Side-chain edits in an antibody Fv against a beta-lactamase

The starting design was an antibody Fv that sat with loops from both its heavy chain (HC) and its light chain (LC) against a beta-lactamase from Chitinophagaceae. No binding was measured; every structure and outcome here was a computed prediction.

The target sequence: MEDDKAFEKGLNNTTTAYDLMLLFEKIAQGKAVNATASQAMIKILLDQHFNDVIPAHLPPDVKVAHKTGEISGVRHDAGIVFLPDGRKYVLVLLSKQLPDVKAGIQAMANVSALIYRHMQAK

The starting design: VH: QVQLVQSGAEVKKPGSSVKVSCKASGGNFSTLATSWVRQAPGQGLEWMGGIYSLYGYENYAQKFQGRVTITADESSAYMELSSLRSEDTAVYYCATGDPGIGGYVFVYWGQGTLVTVSS VL: DIQMTQSPSTLSASVGDRVTITCRASQNIYFMLAWYQQKPGKAPNLLIYKADTLHTGVPSRFSGSGSGTEFTLTISSLQPDDLATYYCQQSFSGYTFGQGTKVEVK

Predicted structure:
Amino acid sequence: MEDDKAFEKGLNNTTTAYDLMLLFEKIAQGKAVNATASQAMIKILLDQHFNDVIPAHLPPDVKVAHKTGEISGVRHDAGIVFLPDGRKYVLVLLSKQLPDVKAGIQAMANVSALIYRHMQAK
Amino acid sequence: QVQLVQSGAEVKKPGSSVKVSCKASGGNFSTLATSWVRQAPGQGLEWMGGIYSLYGYENYAQKFQGRVTITADESSAYMELSSLRSEDTAVYYCATGDPGIGGYVFVYWGQGTLVTVSS
Amino acid sequence: DIQMTQSPSTLSASVGDRVTITCRASQNIYFMLAWYQQKPGKAPNLLIYKADTLHTGVPSRFSGSGSGTEFTLTISSLQPDDLATYYCQQSFSGYTFGQGTKVEVK
Repeated sequence: MEDDKAFEKGLNNTTTAYDLMLLFEKIAQGKAVNATASQAMIKILLDQHFNDVIPAHLPPDVKVAHKTGEISGVRHDAGIVFLPDGRKYVLVLLSKQLPDVKAGIQAMANVSALIYRHMQAK
Repeated sequence: QVQLVQSGAEVKKPGSSVKVSCKASGGNFSTLATSWVRQAPGQGLEWMGGIYSLYGYENYAQKFQGRVTITADESSAYMELSSLRSEDTAVYYCATGDPGIGGYVFVYWGQGTLVTVSS
Repeated sequence: DIQMTQSPSTLSASVGDRVTITCRASQNIYFMLAWYQQKPGKAPNLLIYKADTLHTGVPSRFSGSGSGTEFTLTISSLQPDDLATYYCQQSFSGYTFGQGTKVEVK
């Protein structure tokens, strides 16, 4: 029997965030496996059904290639945001110890919106 | 269902400006992205730009950058095109998406506004 | 800007024919492509979005396919009501229409 409580430790969260950032950076650069594979990954990541974090408070036509997830109360969304002018950026949002999961999701969506407005203004 | 009603036809001299309005009804206009698309006589469709007023966001096609200004208030969007030339003679449409589909496509269209630029 | 190239520019077909219109993007737009129908004197109508998803109320004889840079609109059996001009439109970066394909009676 596996002990799922081991995955609640903060060490996994730190490693997961760094690994997610590196992965999405490679995908964005066309370097995850190869350029063809990276484009196929972006295609899948652009068509997600769970859009309540990174995309939730962005303009509706902003393209976000992302994947949400949860491990032992740690909510995350990791992705690539495509700016209208052709620039793009990688964003990884994590939260842990979510006594109010809905409030945590909303906070991450608000952080994403703030980052987007900063990036758009540059 | 969203309905878009545009201002009437205009005749303009070269070098002047035109401002076309687009009034929305039957939906939450402030949450809709509104785009402007033009069509010269016998020609294809050309996206000019759009506004997402709820998000404080505007985007313009490169061809019209510097000549077009798109604004909005609570129930209407406006497109102003400056330094008019005869090539700007066209029907100008406003268009929006549908909340269920997103802002990627133009689901609702205004009736069009003919702008004629002649000397 | 992303350029969208349609072919053919004009297509002559008989009622009942299978009609195929192609659209090529100058760069990868993934699935971010829509098809519109326009009749003379009228605003365009949405047919297909996300390359292959039929808009509500559009007849099932219309279908879309493709991804990346190559896309196709197919009318399986042309009807008189389908005589119109058809446009593709990318929405990955800004919005760009193809130049249109006029479908005429042979």

Numbering runs sequentially along each chain, and residues without HC or LC belong to the target. HC tyrosines lay along the loop from His57 to Lys63. The LC covered the helix bearing Gln39, Ile42, Lys43 and Leu46, and reached across to Phe82 and Pro84.

Mutant 1 changed LC Ser93, which hydrogen-bonded to the backbone of Pro84, to Ile. The edit was predicted to enhance affinity greatly, and this became the working design. The isoleucine packed against Gly86, and LC Phe92 gained contact with Lys63, although LC Tyr95 lost its hydrogen bond to Asp61. Nonpolar surface probably suited this spot better than a hydroxyl did.

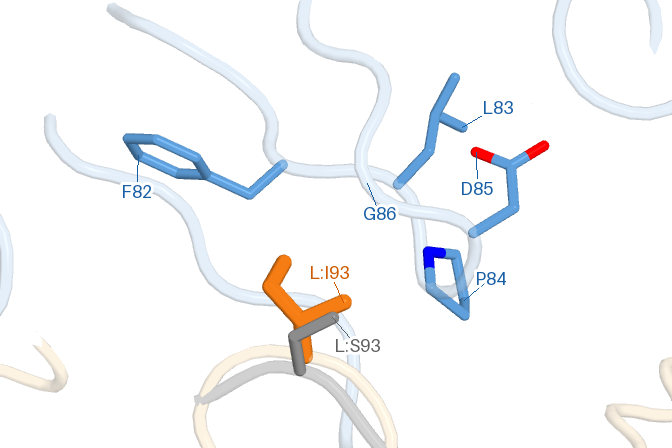
LC Ser93 to Ile beside target Phe82 through Gly86, with the old side chain gray, the new one orange and the target blue. Dashes in these pictures mark polar contacts in a single prediction; the description keeps to bonds found in a majority of the models.

Mutant 2 combined LC Met32 to Phe with LC Asp52 to Ser. The methionine had rested on Leu46 and Lys63, while the aspartate had no steady partner. The modelled complex bound more tightly than the working design, so both edits were kept. The phenylalanine covered the same two residues, the serine stayed clear, and LC Tyr95 regained its bond to Asp61. A rigid ring may have fitted better, but neither edit was tested alone.

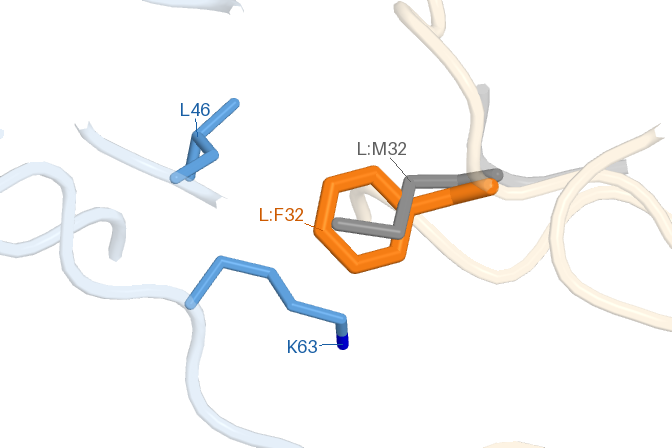
LC Met32 to Phe, with target Leu46 and Lys63.

Mutant 3 made three edits: HC Tyr55 to Arg, HC Gly103 to Asn and LC Phe31 to Tyr. The old residues had, respectively, packed along His57 to Pro59, grazed Pro60 and Asp61, and touched Lys43, Leu46 and Asp47. One would expect this mutant to bind more tightly, and it became the working design. HC Arg55 hydrogen-bonded to His57 and made a backbone hydrogen bond with Arg117. HC Asn103 met Pro60, LC Tyr31 retained Lys43 and Asp47, and HC Tyr57 gained a bond to the His57 backbone. Together these may have outweighed the loss of the LC Lys50 salt bridge to Asp47 and the LC Ser67 bond to Lys43.

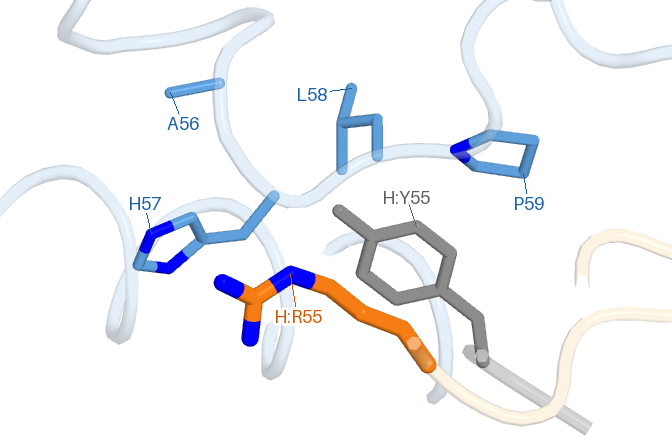
HC Tyr55 to Arg, with target Ala56 through Pro59.

Mutant 4 changed LC Ser91, which made a backbone hydrogen bond with Lys63, to Asp. This was computed to reduce affinity and was dropped. The backbone bond survived, but no salt bridge formed, and contacts with His57, Pro84 and Gly86 were lost elsewhere. An unpaired charge may have shifted the fit.

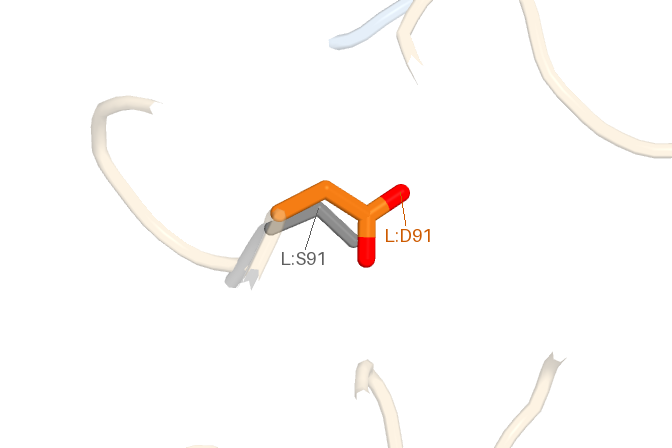
LC Ser91 to Asp, with no target residue near enough to be drawn.

Mutant 5 combined HC Gly56 to Asn, HC Tyr57 to Ile and LC Tyr95 to Arg. The glycine had brushed Arg117, HC Tyr57 had spanned His57 to Pro59 plus Tyr116 and Arg117, and LC Tyr95 had bonded to Asp61. The predicted complex bound far less tightly, and the working design stood. LC Arg95 formed a salt bridge with Asp61, but HC Ile57 reached only Pro59 and HC Asn56 found no steady partner. The new charge pair apparently could not offset the lost packing.

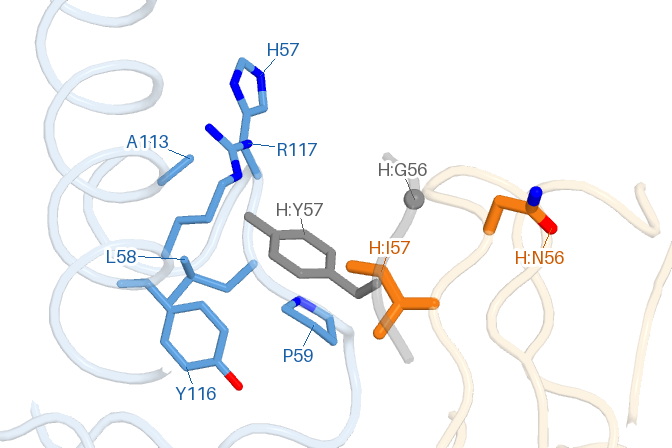
HC Tyr57 to Ile and HC Gly56 to Asn, with target His57, Pro59, Tyr116 and Arg117.

Mutant 6 paired LC Tyr31 to Gly with LC Ser91 to Asp. The tyrosine had covered Lys43 and Asp47, and the serine had its backbone bond with Lys63. One would expect weaker binding from this pair, and it was set aside. The glycine only skimmed Lys43, and HC Arg55 lost its hold on His57 and Arg117. Since the aspartate alone had already weakened the prediction, the glycine's share was unclear.

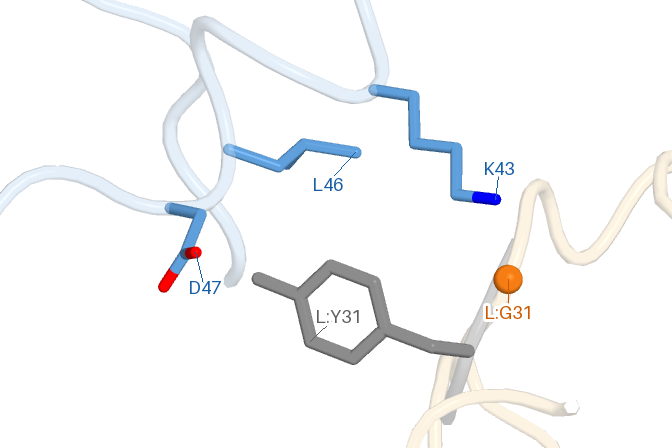
LC Tyr31 to Gly, with target Lys43, Leu46 and Asp47.

Mutant 7 changed LC Tyr30 to Phe. The tyrosine had hydrogen-bonded to Gln39 and lain across Gln39, Ile42, Lys43 and Leu46. The edit was predicted to be roughly neutral for affinity and was not adopted. The hydrogen bond went while the packing remained, suggesting that the ring mattered more than its hydroxyl.

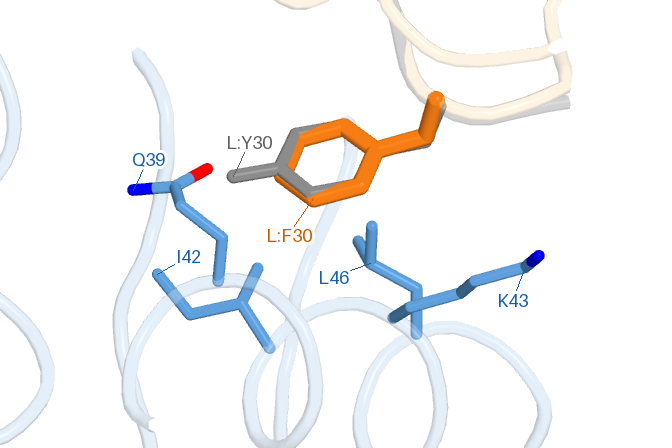
LC Tyr30 to Phe, with target Gln39, Ile42, Lys43 and Leu46.

Mutant 8 combined HC Tyr57 to Leu, HC Tyr104 to Arg and LC Phe92 to Met. The first ring had bridged the His57 loop and the Tyr116 helix, the second had touched Lys63, and the third had met Leu46, Lys63 and Phe82. The modelled complex bound far less tightly and was discarded. The Fv could not be placed reliably, so any explanation was tentative. Losing three rings, or putting a positive charge near Lys63, could have been responsible.

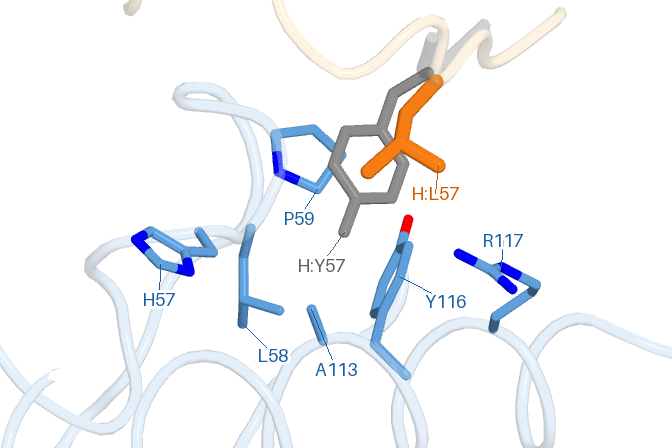
HC Tyr57 to Leu, with target His57, Pro59, Tyr116 and Arg117.

Mutant 9 returned HC Asn103, which rested on Pro60, to Gly. One would expect it to bind more weakly than the working design, so the asparagine stayed. The glycine left Pro60 and merely grazed Asp61. This isolated one edit from mutant 3 and suggested that a side chain against Pro60 contributed in its own right.

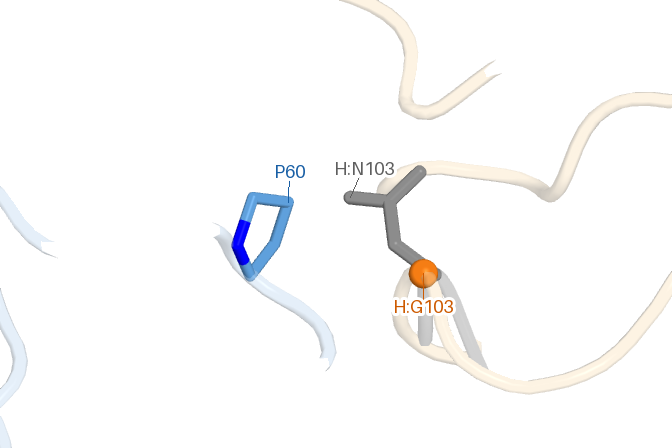
HC Asn103 to Gly, with target Pro60.

Mutant 10 paired HC Gly56 to Asp with HC Tyr57 to His, replacing the light touch on Arg117 and the ring that bridged loop and helix. The pair was predicted to reduce affinity and was not kept. The aspartate had no stable contact, HC His57 touched only Pro59, and HC Arg55 lost its partners. Either edit might have unsettled this HC loop.

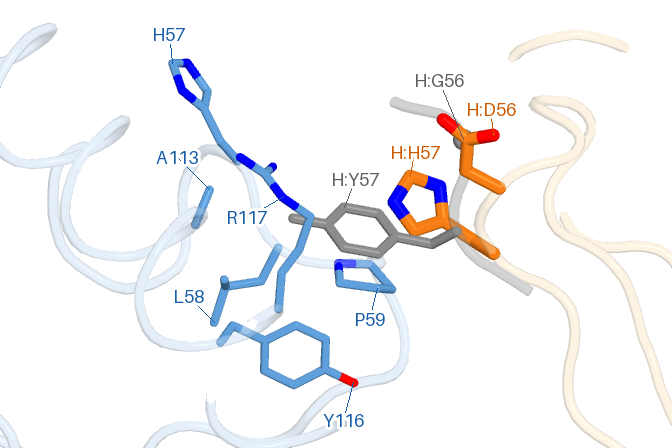
HC Tyr57 to His and HC Gly56 to Asp, with target His57, Pro59, Tyr116 and Arg117.

Mutant 11 combined HC Arg55 to Tyr, HC Tyr57 to Ser and LC Tyr31 to Gly. The two HC residues had engaged His57, Arg117 and their neighbours, and the LC tyrosine had covered Lys43 and Asp47. The computed complex bound far less tightly, leaving the working design unchanged. HC Tyr55 packed against Leu58 and Pro59, HC Ser57 kept only Pro59, and the glycine made no steady contact. Thinning both sides of the interface at once probably explained the drop.

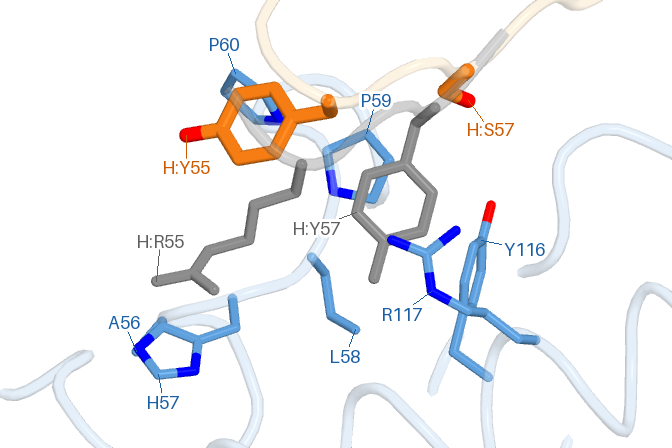
HC Arg55 to Tyr and HC Tyr57 to Ser, with target Ala56 through Pro60, Tyr116 and Arg117.

Mutant 12 combined HC Tyr57 to His, LC Asn28 to Val and LC Ser91 to Asn. The tyrosine had made its broad bridging contact, while the LC residues had bonded to Gln39 and Lys63, respectively. One would expect about equally tight binding, and the working design stayed. HC His57 again touched only Pro59, and HC Arg55 lost its hydrogen bonds. However, LC Val28 packed against Gln39, and LC Phe92 joined LC Asn91 in backbone bonding with Lys63. Either the LC compensated, or the histidine ring was an adequate substitute.

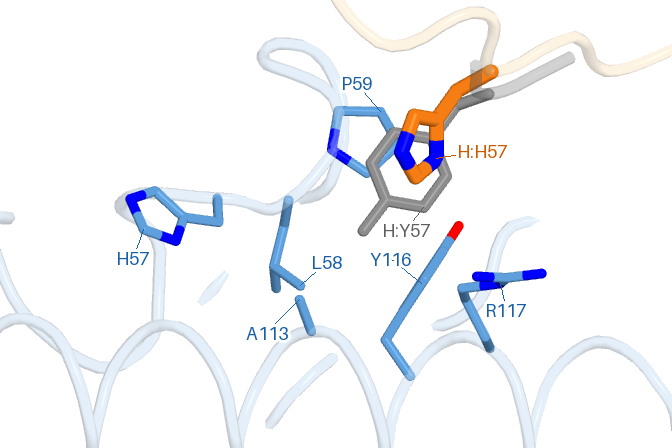
HC Tyr57 to His, with target His57, Pro59, Tyr116 and Arg117.

Mutant 13 changed LC Lys50, by then only faintly in contact with Asp47, to Tyr. This was predicted to reduce affinity sharply and was dropped. The tyrosine had no steady target contact. The contacts did not explain so large an effect, though a positive charge near Asp47 may have helped from a distance.

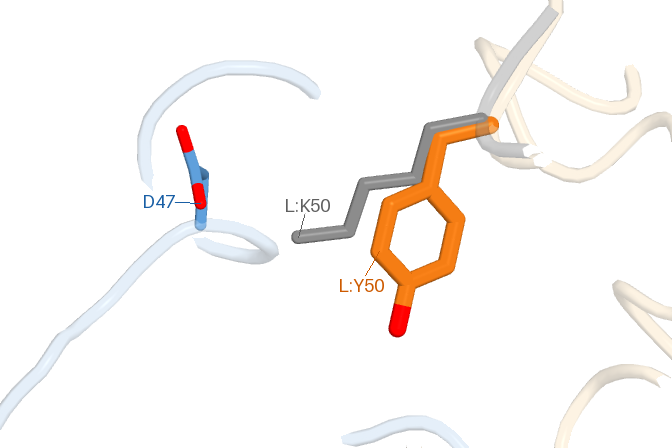
LC Lys50 to Tyr, with target Asp47.

Mutant 14 combined HC Tyr52 to Arg, LC Ser91 to Gly and LC Tyr95 to Asn. The old residues had, respectively, covered Pro59 and Pro60, made the backbone bond with Lys63, and bonded to and packed against Asp61. The modelled complex bound far less tightly and was not carried forward. No dependable binding arrangement emerged. Removing two rings from the same target loop was a plausible cause, but no edit could be singled out.

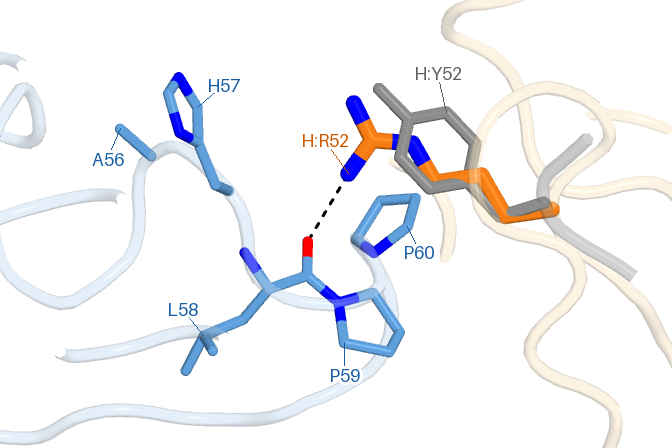
HC Tyr52 to Arg, with target Ala56 through Pro60.

The best design overall was mutant 3, carrying HC Arg55 and HC Asn103 with LC Tyr31, LC Phe32, LC Ser52 and LC Ile93. It was predicted to bind far more tightly than the start, with moderate confidence in its interface.

The final design: VH: QVQLVQSGAEVKKPGSSVKVSCKASGGNFSTLATSWVRQAPGQGLEWMGGIYSLRGYENYAQKFQGRVTITADESSAYMELSSLRSEDTAVYYCATGDPGIGNYVFVYWGQGTLVTVSS VL: DIQMTQSPSTLSASVGDRVTITCRASQNIYYFLAWYQQKPGKAPNLLIYKASTLHTGVPSRFSGSGSGTEFTLTISSLQPDDLATYYCQQSFIGYTFGQGTKVEVK

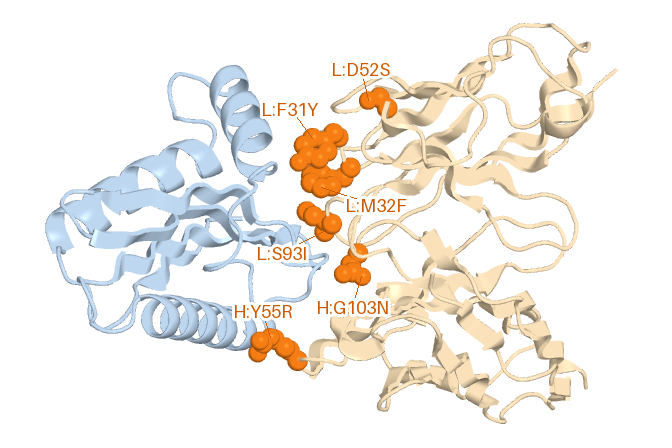
The whole final complex, with the target pale blue, the binder pale orange and the side chains that differ from the start as orange spheres.

For this target, the predictions favored broad aromatic packing supported by a few polar contacts. Along the loop from His57 to Lys63, the preferred set was tyrosines at HC 52, 57 and 104 and LC 95, with arginine at HC 55, although replacements there were tested only in combination. Around Leu46 and Lys63, the model favored rings at LC 30, 31, 32 and 92, with the hydroxyl at LC 30 optional. Single edits gave the clearest preferences: isoleucine over serine at LC 93, asparagine over glycine at HC 103, and lysine over tyrosine at LC 50. The predictions argued against aspartate at LC 91, and against combinations that put a side chain at HC 56, removed the ring at HC 57 or stripped several aromatics at once.